User: The target is methylated-DNA--[protein]-cysteine S-methyltransferase from Pseudomonadota.

Target sequence: MILYQFGLSCLALEKVTQAEEMKGKERAMTSAISDPGLPMRGRSVAGSASGGATSKIRFAIRDCSLGKILVAASDKGACFVALGDEPEPLLADLESRFPNARFAKGDADFETLLAEVVRLVEAPASGFDFPLDIQGTAFQRRVWAALQAIPAGATASYAEIAQRIGEPKSVRAVAGAIAANKLAVMIPCHRVLHKDGSLSGFRWGVGRKRAVLEREAGSGGA

Starting minibinder: MDDDFDEPQINIEEFRKVKLKVWKAIRKKYPNDEDYFDFLREHQPLLDGEGYSIKKLEKLLKELQ

Modelled complex:
């Protein structure tokens, strides 16, 4: 339930403490997202191998203007955002990326985070202020950090990204890291184009890449 | 080899399509959750996109079929 957008205290709002009330709700949401006591619904760890730590990941799938969106978060922050047409492939992608995780459906506080991520997809130039749990190799993380430095409404080529990370001869590896992005829009791989300005591929479909870019351009340039 | 044109040779759309076929094959072959997640962990580097290898995904797909 997304009480923040439609069912806010606005129905009964007295307008005197609105800002304070909103801050209280936001802080409670942030706290609850970090709550380690969430239900452990998902597969149990079989105790196999050196495969490592079990992490708790809350997730939800919602409709948005670009189809369906899956948002997932660990105790450290949002760790997976994917777009698609059907829920099953989205869940399969999440599972393949975090095979050691215990998955649980998001609670009410997670729904507020979900609404914020959906808002970002709808208006990507608006920015966001919540933590990310970015999991990847050292090289991937360097590439993704360089992507995060591209402002909304701007673009960069693959060669420019390679140059910015100090690896000007690694354009193919940079493209691979961009394709491995786990956080749609929040790590803005959609802002990387061919040198001639043409769209390249996009992990969630070129049509969605075009739509997000158009939304950033239509926001009046930030 | 495409340095002069700043154009990657990685076909992201093809990679996505083959990976979807692999996921469907894994689900079909391992309907039990324990076996399914064990398989995902065993192949996590490839399934997580390490090396971005369409050829390795296609090879895995054939082994699953």
């Amino acid at each position: 339930m997304i009480l923040y957008q439609f069912g806010l205290s606005c129905l009964a709002l007295e307008k005197v403490t609105q800002a304070e009330e909103m801050k209280g709700k936001e802080r409670a949401m942030t706290s609850a997202i970090s709550d380690p006591g969430l239900p452990m619904r998902g597969r149990s760890v079989a105790g196999s191998a050196s495969g490592g730590a079990t992490s708790k990941i809350r997730f939800a799938i919602r409709d948005c203007s670009l189809g369906k969106i899956l948002v997932a978060a660990s105790d450290k922050g949002a760790c997976f955002v994917a777009l698609g047409d059907e829920p099953e492939p989205l869940l399969a992608d999440l599972e393949s990326r975090f095979p050691n995780a215990r998955f649980a459906k998001g609670d009410a506080d997670f729904e507020t985070l979900l609404a914020e991520v959906v808002r970002l997809v709808e208006a990507p130039a608006s920015g966001f202020d919540f933590p990310l749990d970015i999991q990847g190799t050292a090289f991937q993380r360097r590439v993704w950090a360089a992507l995060q430095a591209i402002p909304a409404g701007a673009t960069a080529s693959y060669a420019e990204i390679a140059q910015r990370i100090g690896e000007p001869k690694s354009v193919r590896a940079v493209a691979g890291a961009i394709a491995a992005n786990k956080l749609a829009v929040m790590i803005p791989c959609h802002r990387v184009l061919h040198k001639d300005g043409s769209l390249s591929g996009f992990r969630w479909g070129v049509g969605r890449k075009r739509a997000v870019l158009e939304r950033e351009a239509g926001s009046g340039g930030a | 080899m495409d340095d002069d044109f700043d154009e990657p040779q990685i076909n992201i759309e093809e990679f996505r399509k083959v990976k979807l076929k692999v996921w469907k094959a894994i689900r079909k072959k391992y309907p039990n959750d324990e076996d399914y997640f064990d398989f995902l962990r065993e192949h996590q580097p490839l399934l997580d996109g390490e090396g971005y290898s369409i050829k390795k995904l296609e090879k895995l797909l054939k082994e699953l079929q």

All structures and effects on binding here are computational judgments from a model's assessment of the interface, not measurements.

What does L47T, in the binder's helix 2, do?

Reply: L47T is predicted to destabilize the complex severely. L47 only grazes target S96, yet with threonine the binder has no reliable placement. That contact hardly explains the loss; perhaps the beta-branched threonine weakens the helix.

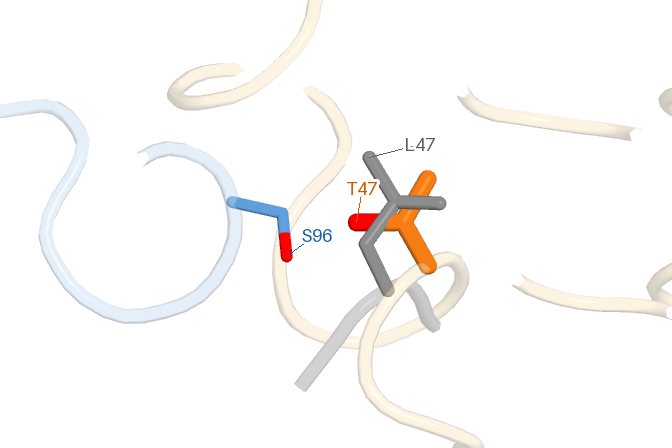
L47T near target S96, with the old side chain gray, the new one orange and target residues blue. Each close-up shows one of several predicted models, with close polar atoms joined by dashes; only those that persist from model to model count as bonds in the text.

User: What about the loop mutation P8I?

Reply: It ranks about level with the parent sequence. P8 rests against target A175 and H194, while isoleucine just brushes A175. The binder shifts and gains contacts that may compensate, including a salt bridge from its D4 to target R172.

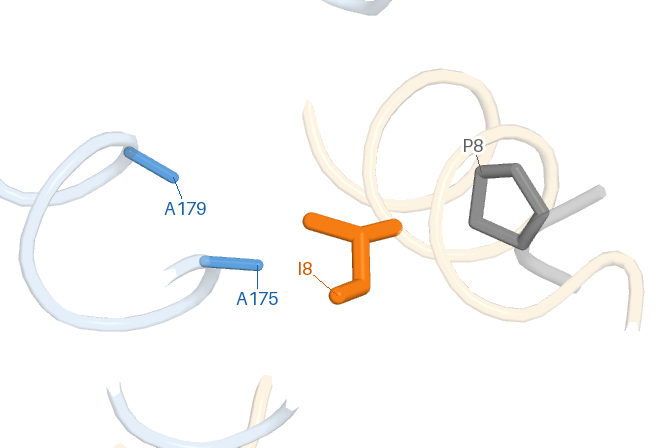
P8I beside target A175 and A179.

User: And D6M, in the same loop?

Reply: The predicted effect is neutral. D6 hydrogen bonds to the backbone of target A159 and lies against K195, whereas methionine only skims target H194. The aspartate's contacts therefore seem dispensable, though the parent sequence stays as it is.

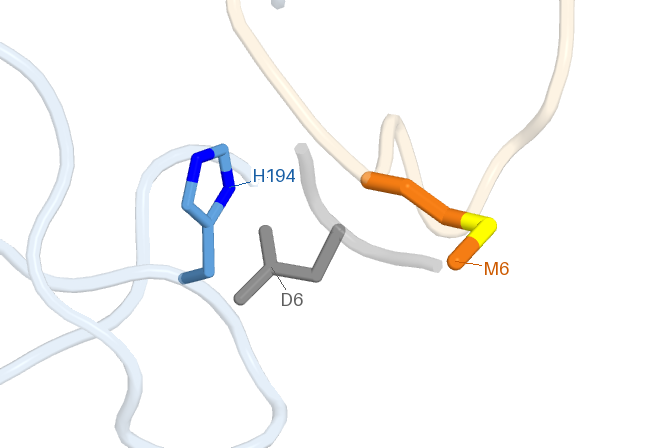
D6M next to target H194.

User: How does Q44E in helix 2 fare?

Reply: It is expected to reduce affinity sharply. Q44 sits against target P99, and the glutamate variant finds no dependable binding position. The side chains are similar in size, so the added negative charge is the likely problem.

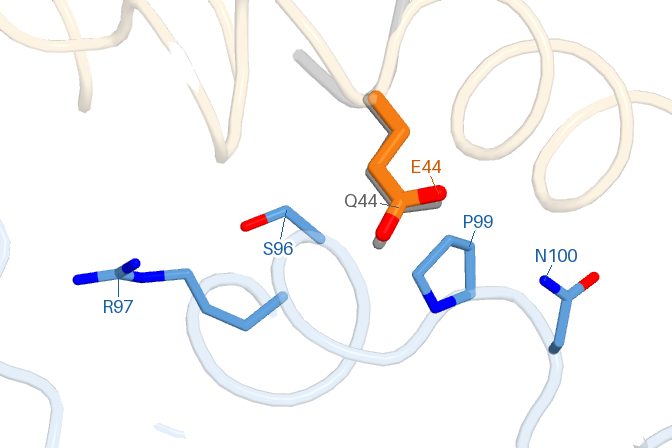
Q44E with target S96, R97, P99 and N100.

User: What happens with K19M in helix 1?

Reply: K19M ranks far lower. The lysine forms a salt bridge with target D93, despite lying near the positive target R203. With methionine the binder's placement becomes uncertain, suggesting that the bridge outweighs the repulsion.

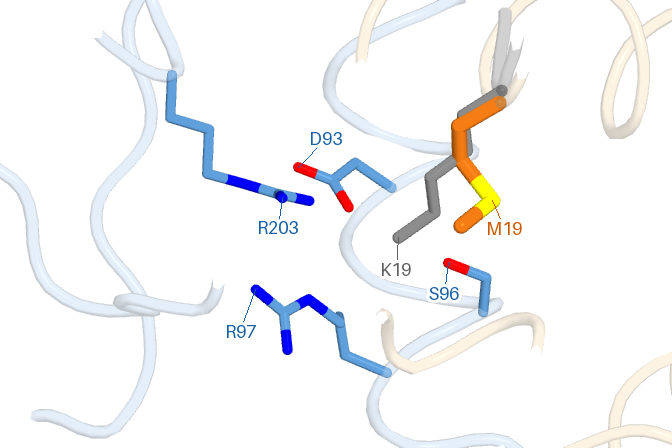
K19M among target D93, S96, R97 and R203.

User: And W23F, a turn further along?

Reply: This mutation is predicted to impair binding greatly. W23 leans on target A92, and phenylalanine yields no convincing complex. The smaller ring may fit this surface poorly, but the contacts do not show why.

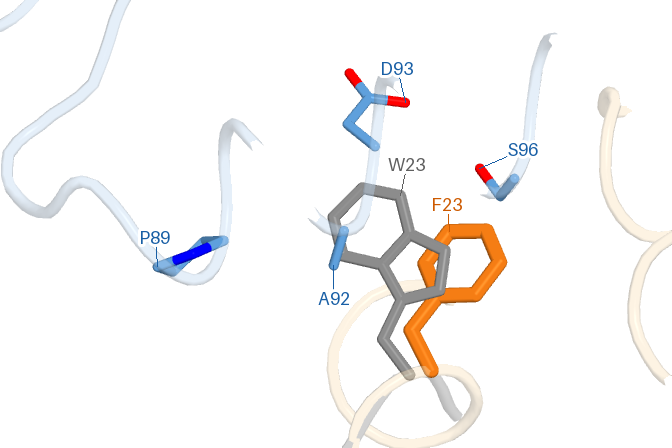
W23F facing target P89, A92, D93 and S96.

User: What does R16Y in helix 1 do?

Reply: R16Y is predicted to stabilize the complex and joins the parent sequence. Arginine scarcely reaches target R203 and G205, while tyrosine lies against R203 and hydrogen bonds to both it and target R97. A neutral ring plausibly suits this positive patch better than another positive charge. As the binder shifts, its Y52 also gains a hydrogen bond to the backbone of target A180.

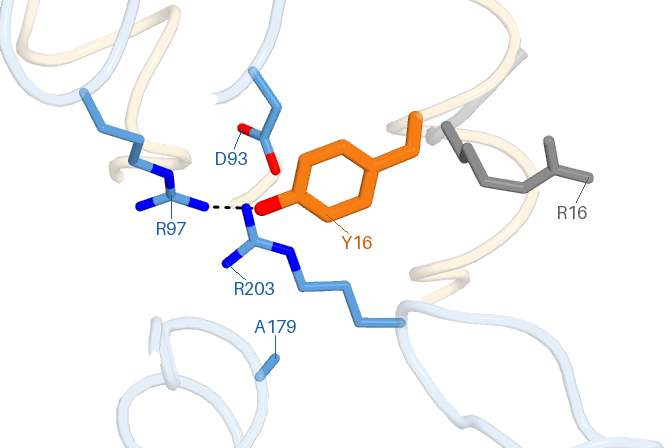
R16Y with target D93, R97, A179 and R203.

User: How about D3W+K24F, in the opening loop and helix 1?

Reply: The predicted effect is strongly negative. D3 lightly touches target R172 and H194, and K24 rests on target F6, but neither aromatic replacement holds a lasting contact. A new salt bridge from binder D48 to target K182 apparently cannot compensate. The trial does not separate the two mutations.

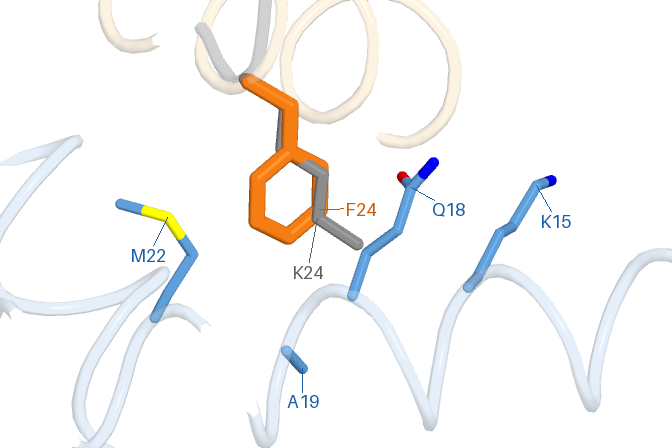
K24F with target K15, Q18, A19 and M22.

User: And L20Y+R27M, both in helix 1?

Reply: Together they are expected to enhance affinity, and both are carried forward. Y20 keeps leucine's contact with target P89 and adds packing and a hydrogen bond with target E88. R27, which bridges to target E95 in the starting design, has no steady partner in the parent sequence, whereas M27 settles against target C10 and R41. Either change could supply the gain, and the shifted binder also pairs its D48 with target K182.

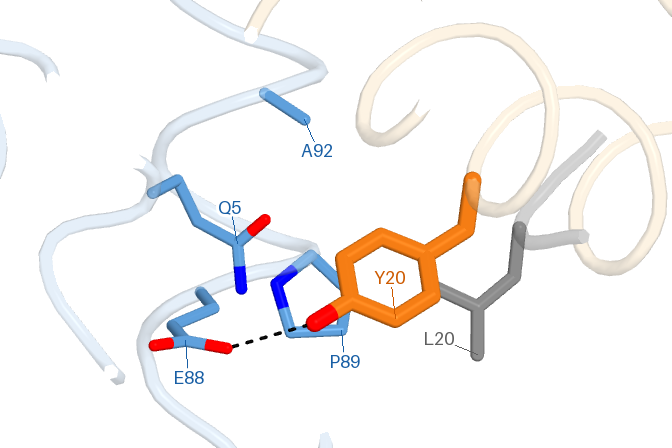
L20Y beside target Q5, E88, P89 and A92.

User: What does Y20R do at that position?

Reply: It ranks far below the parent sequence. Arginine still meets target P89 but loses tyrosine's contacts with E88, and binder Y36 no longer packs against target E95. No salt bridge to E88 appears despite the opposite charges, so ring shape may matter more here.

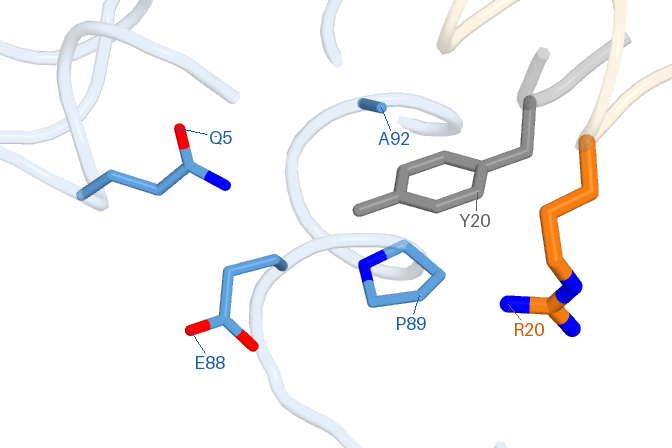
Y20R beside target Q5, E88, P89 and A92.

User: How does Y16W compare?

Reply: Y16W is predicted to impair binding. Tryptophan still lies against target R203 but lacks tyrosine's hydrogen bond to it, which suggests that the hydroxyl contributes alongside the ring.

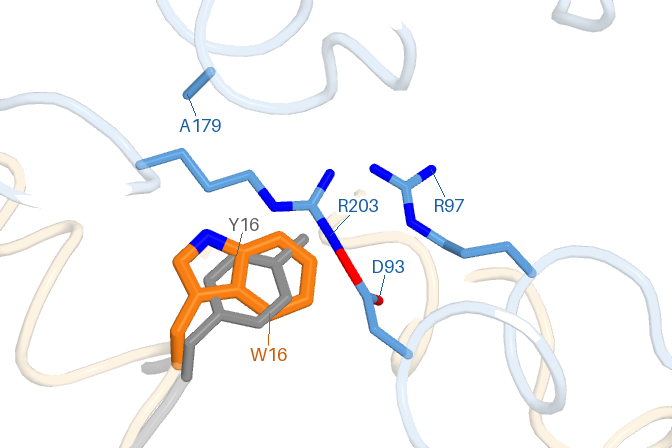
Y16W with target D93, R97, A179 and R203.

User: What about Y52A, in the loop after helix 2?

Reply: Expected affinity falls. Y52 covers target A179 and hydrogen bonds to the backbone of A179 and A180, while alanine retains only a glancing contact with A179. Tyrosine's reach and hydroxyl probably secure this loop to the target helix.

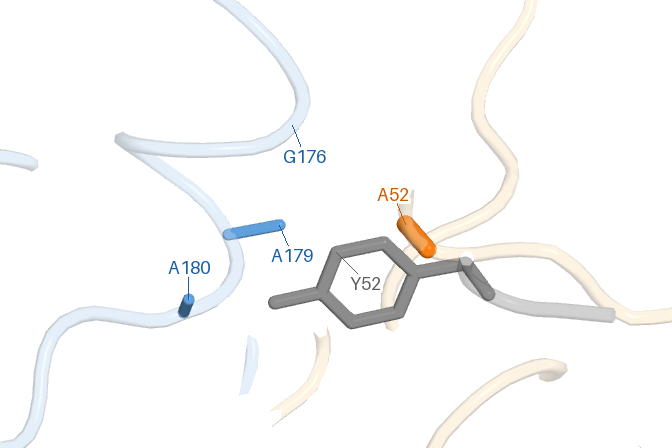
Y52A opposite target G176, A179 and A180.

User: And W23L in helix 1?

Reply: W23L ranks higher and enters the parent sequence. Tryptophan contacts target E88 and A92, while leucine sits on A92 and S96. The binder shifts, bringing its Y20 and M27 onto A92 too, although its D48 loses target K182. Smaller size alone is an unlikely explanation, since phenylalanine ranks far lower in the starting design. Leucine's branched shape, or the mutations adopted in between, may make the difference.

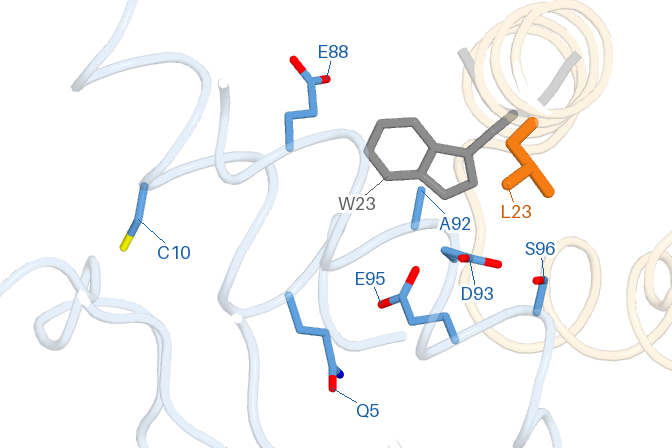
W23L with target E88, A92, D93, E95 and S96.

User: What does E7D do in the opening loop?

Reply: Predicted binding is essentially unchanged, so E7 stays. Both acids rest on target H194. The shorter aspartate adds a hydrogen bond to the backbone of target K195, with no evident benefit.

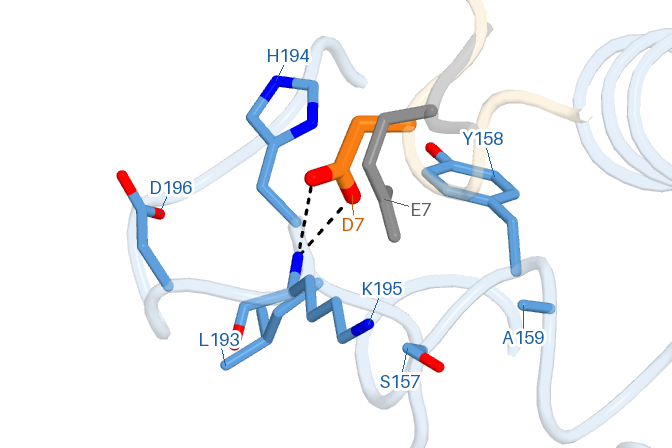
E7D near target Y158, H194 and K195.

User: How does K19Q+L40K, spanning helices 1 and 2, fare?

Reply: The pair is predicted to destabilize the complex greatly. In the parent sequence, K19 bridges to target D93 and hydrogen bonds to S96, while L40 nestles against target E95 and S96. The variant cannot be placed reliably. Losing either the charge pair or the nonpolar packing could be responsible.

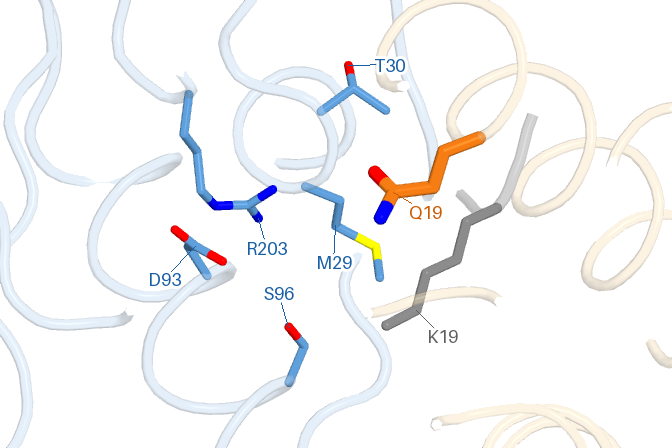
K19Q with target M29, T30, D93, S96 and R203.

User: And M27S+D48A, on the same helices?

Reply: The predicted effect is negative. Serine gives up methionine's contact with target A92 and only brushes target R41. Alanine cannot form D48's salt bridge to target R97, and hydrogen bonds to it through the backbone instead. Binder Y36 and L40 also lose contacts with target E95. Both shortened side chains may contribute, but their shares are unresolved.

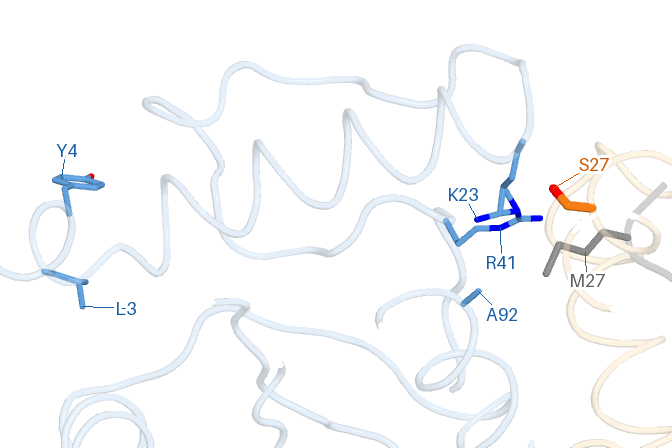
M27S with target L3, Y4, K23, R41 and A92.

User: What does L40K do alone?

Reply: It is expected to reduce affinity drastically. Leucine's packing against target E95 and S96 gives way to an unresolved binding position. The site seems to need a nonpolar side chain despite the nearby acid. L40K could thus account for the K19Q+L40K result, leaving the effect of K19Q unknown.

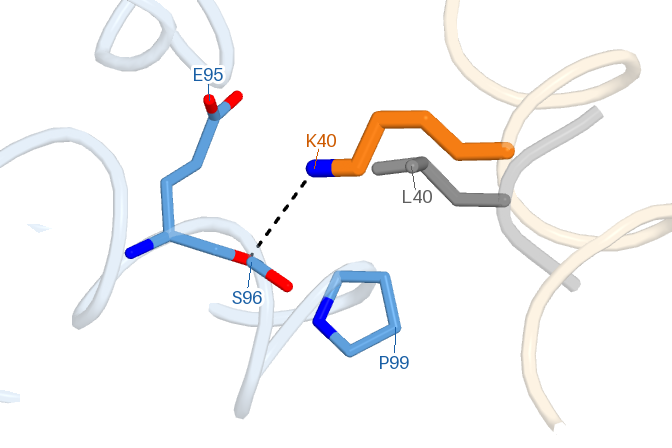
L40K beside target E95, S96 and P99.

User: Which design ranks highest overall?

Reply: The one carrying R16Y+L20Y+W23L+R27M, which ranks far above the start and has a confidently predicted interface.

Its sequence: MDDDFDEPQINIEEFYKVKYKVLKAIMKKYPNDEDYFDFLREHQPLLDGEGYSIKKLEKLLKELQ

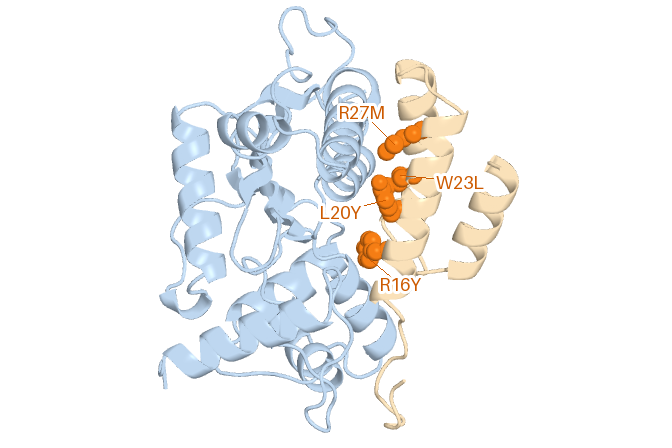
The final complex, with the target pale blue, the binder pale orange and side chains that differ from the start as orange spheres.

User: What does this target want from a binder?

Reply: The predictions favor two binder helices gripping the target helix from E88 to R97. On helix 1, that means lysine at 19 for target D93, with tyrosine at 20, leucine at 23 and methionine at 27 gathered around target A92. On helix 2, they favor nonpolar leucines at 40 and 47, neutral glutamine at 44 beside target P99, and aspartate at 48 for target R97. The support for M27 and D48 comes only from paired mutations.

Tyrosines at binder positions 16 and 52 extend the modelled interface to target R203 and the backbone around A179, each combining ring packing with hydrogen bonding. Binder loop positions 6 to 8 tolerate the substitutions tried.

The predictions disfavor adding charge at binder positions 20, 40 or 44, even where a target acid lies nearby. They also count against methionine at 19, threonine at 47, alanine at 52, and assuming that aromatic rings are interchangeable at 16 or 23.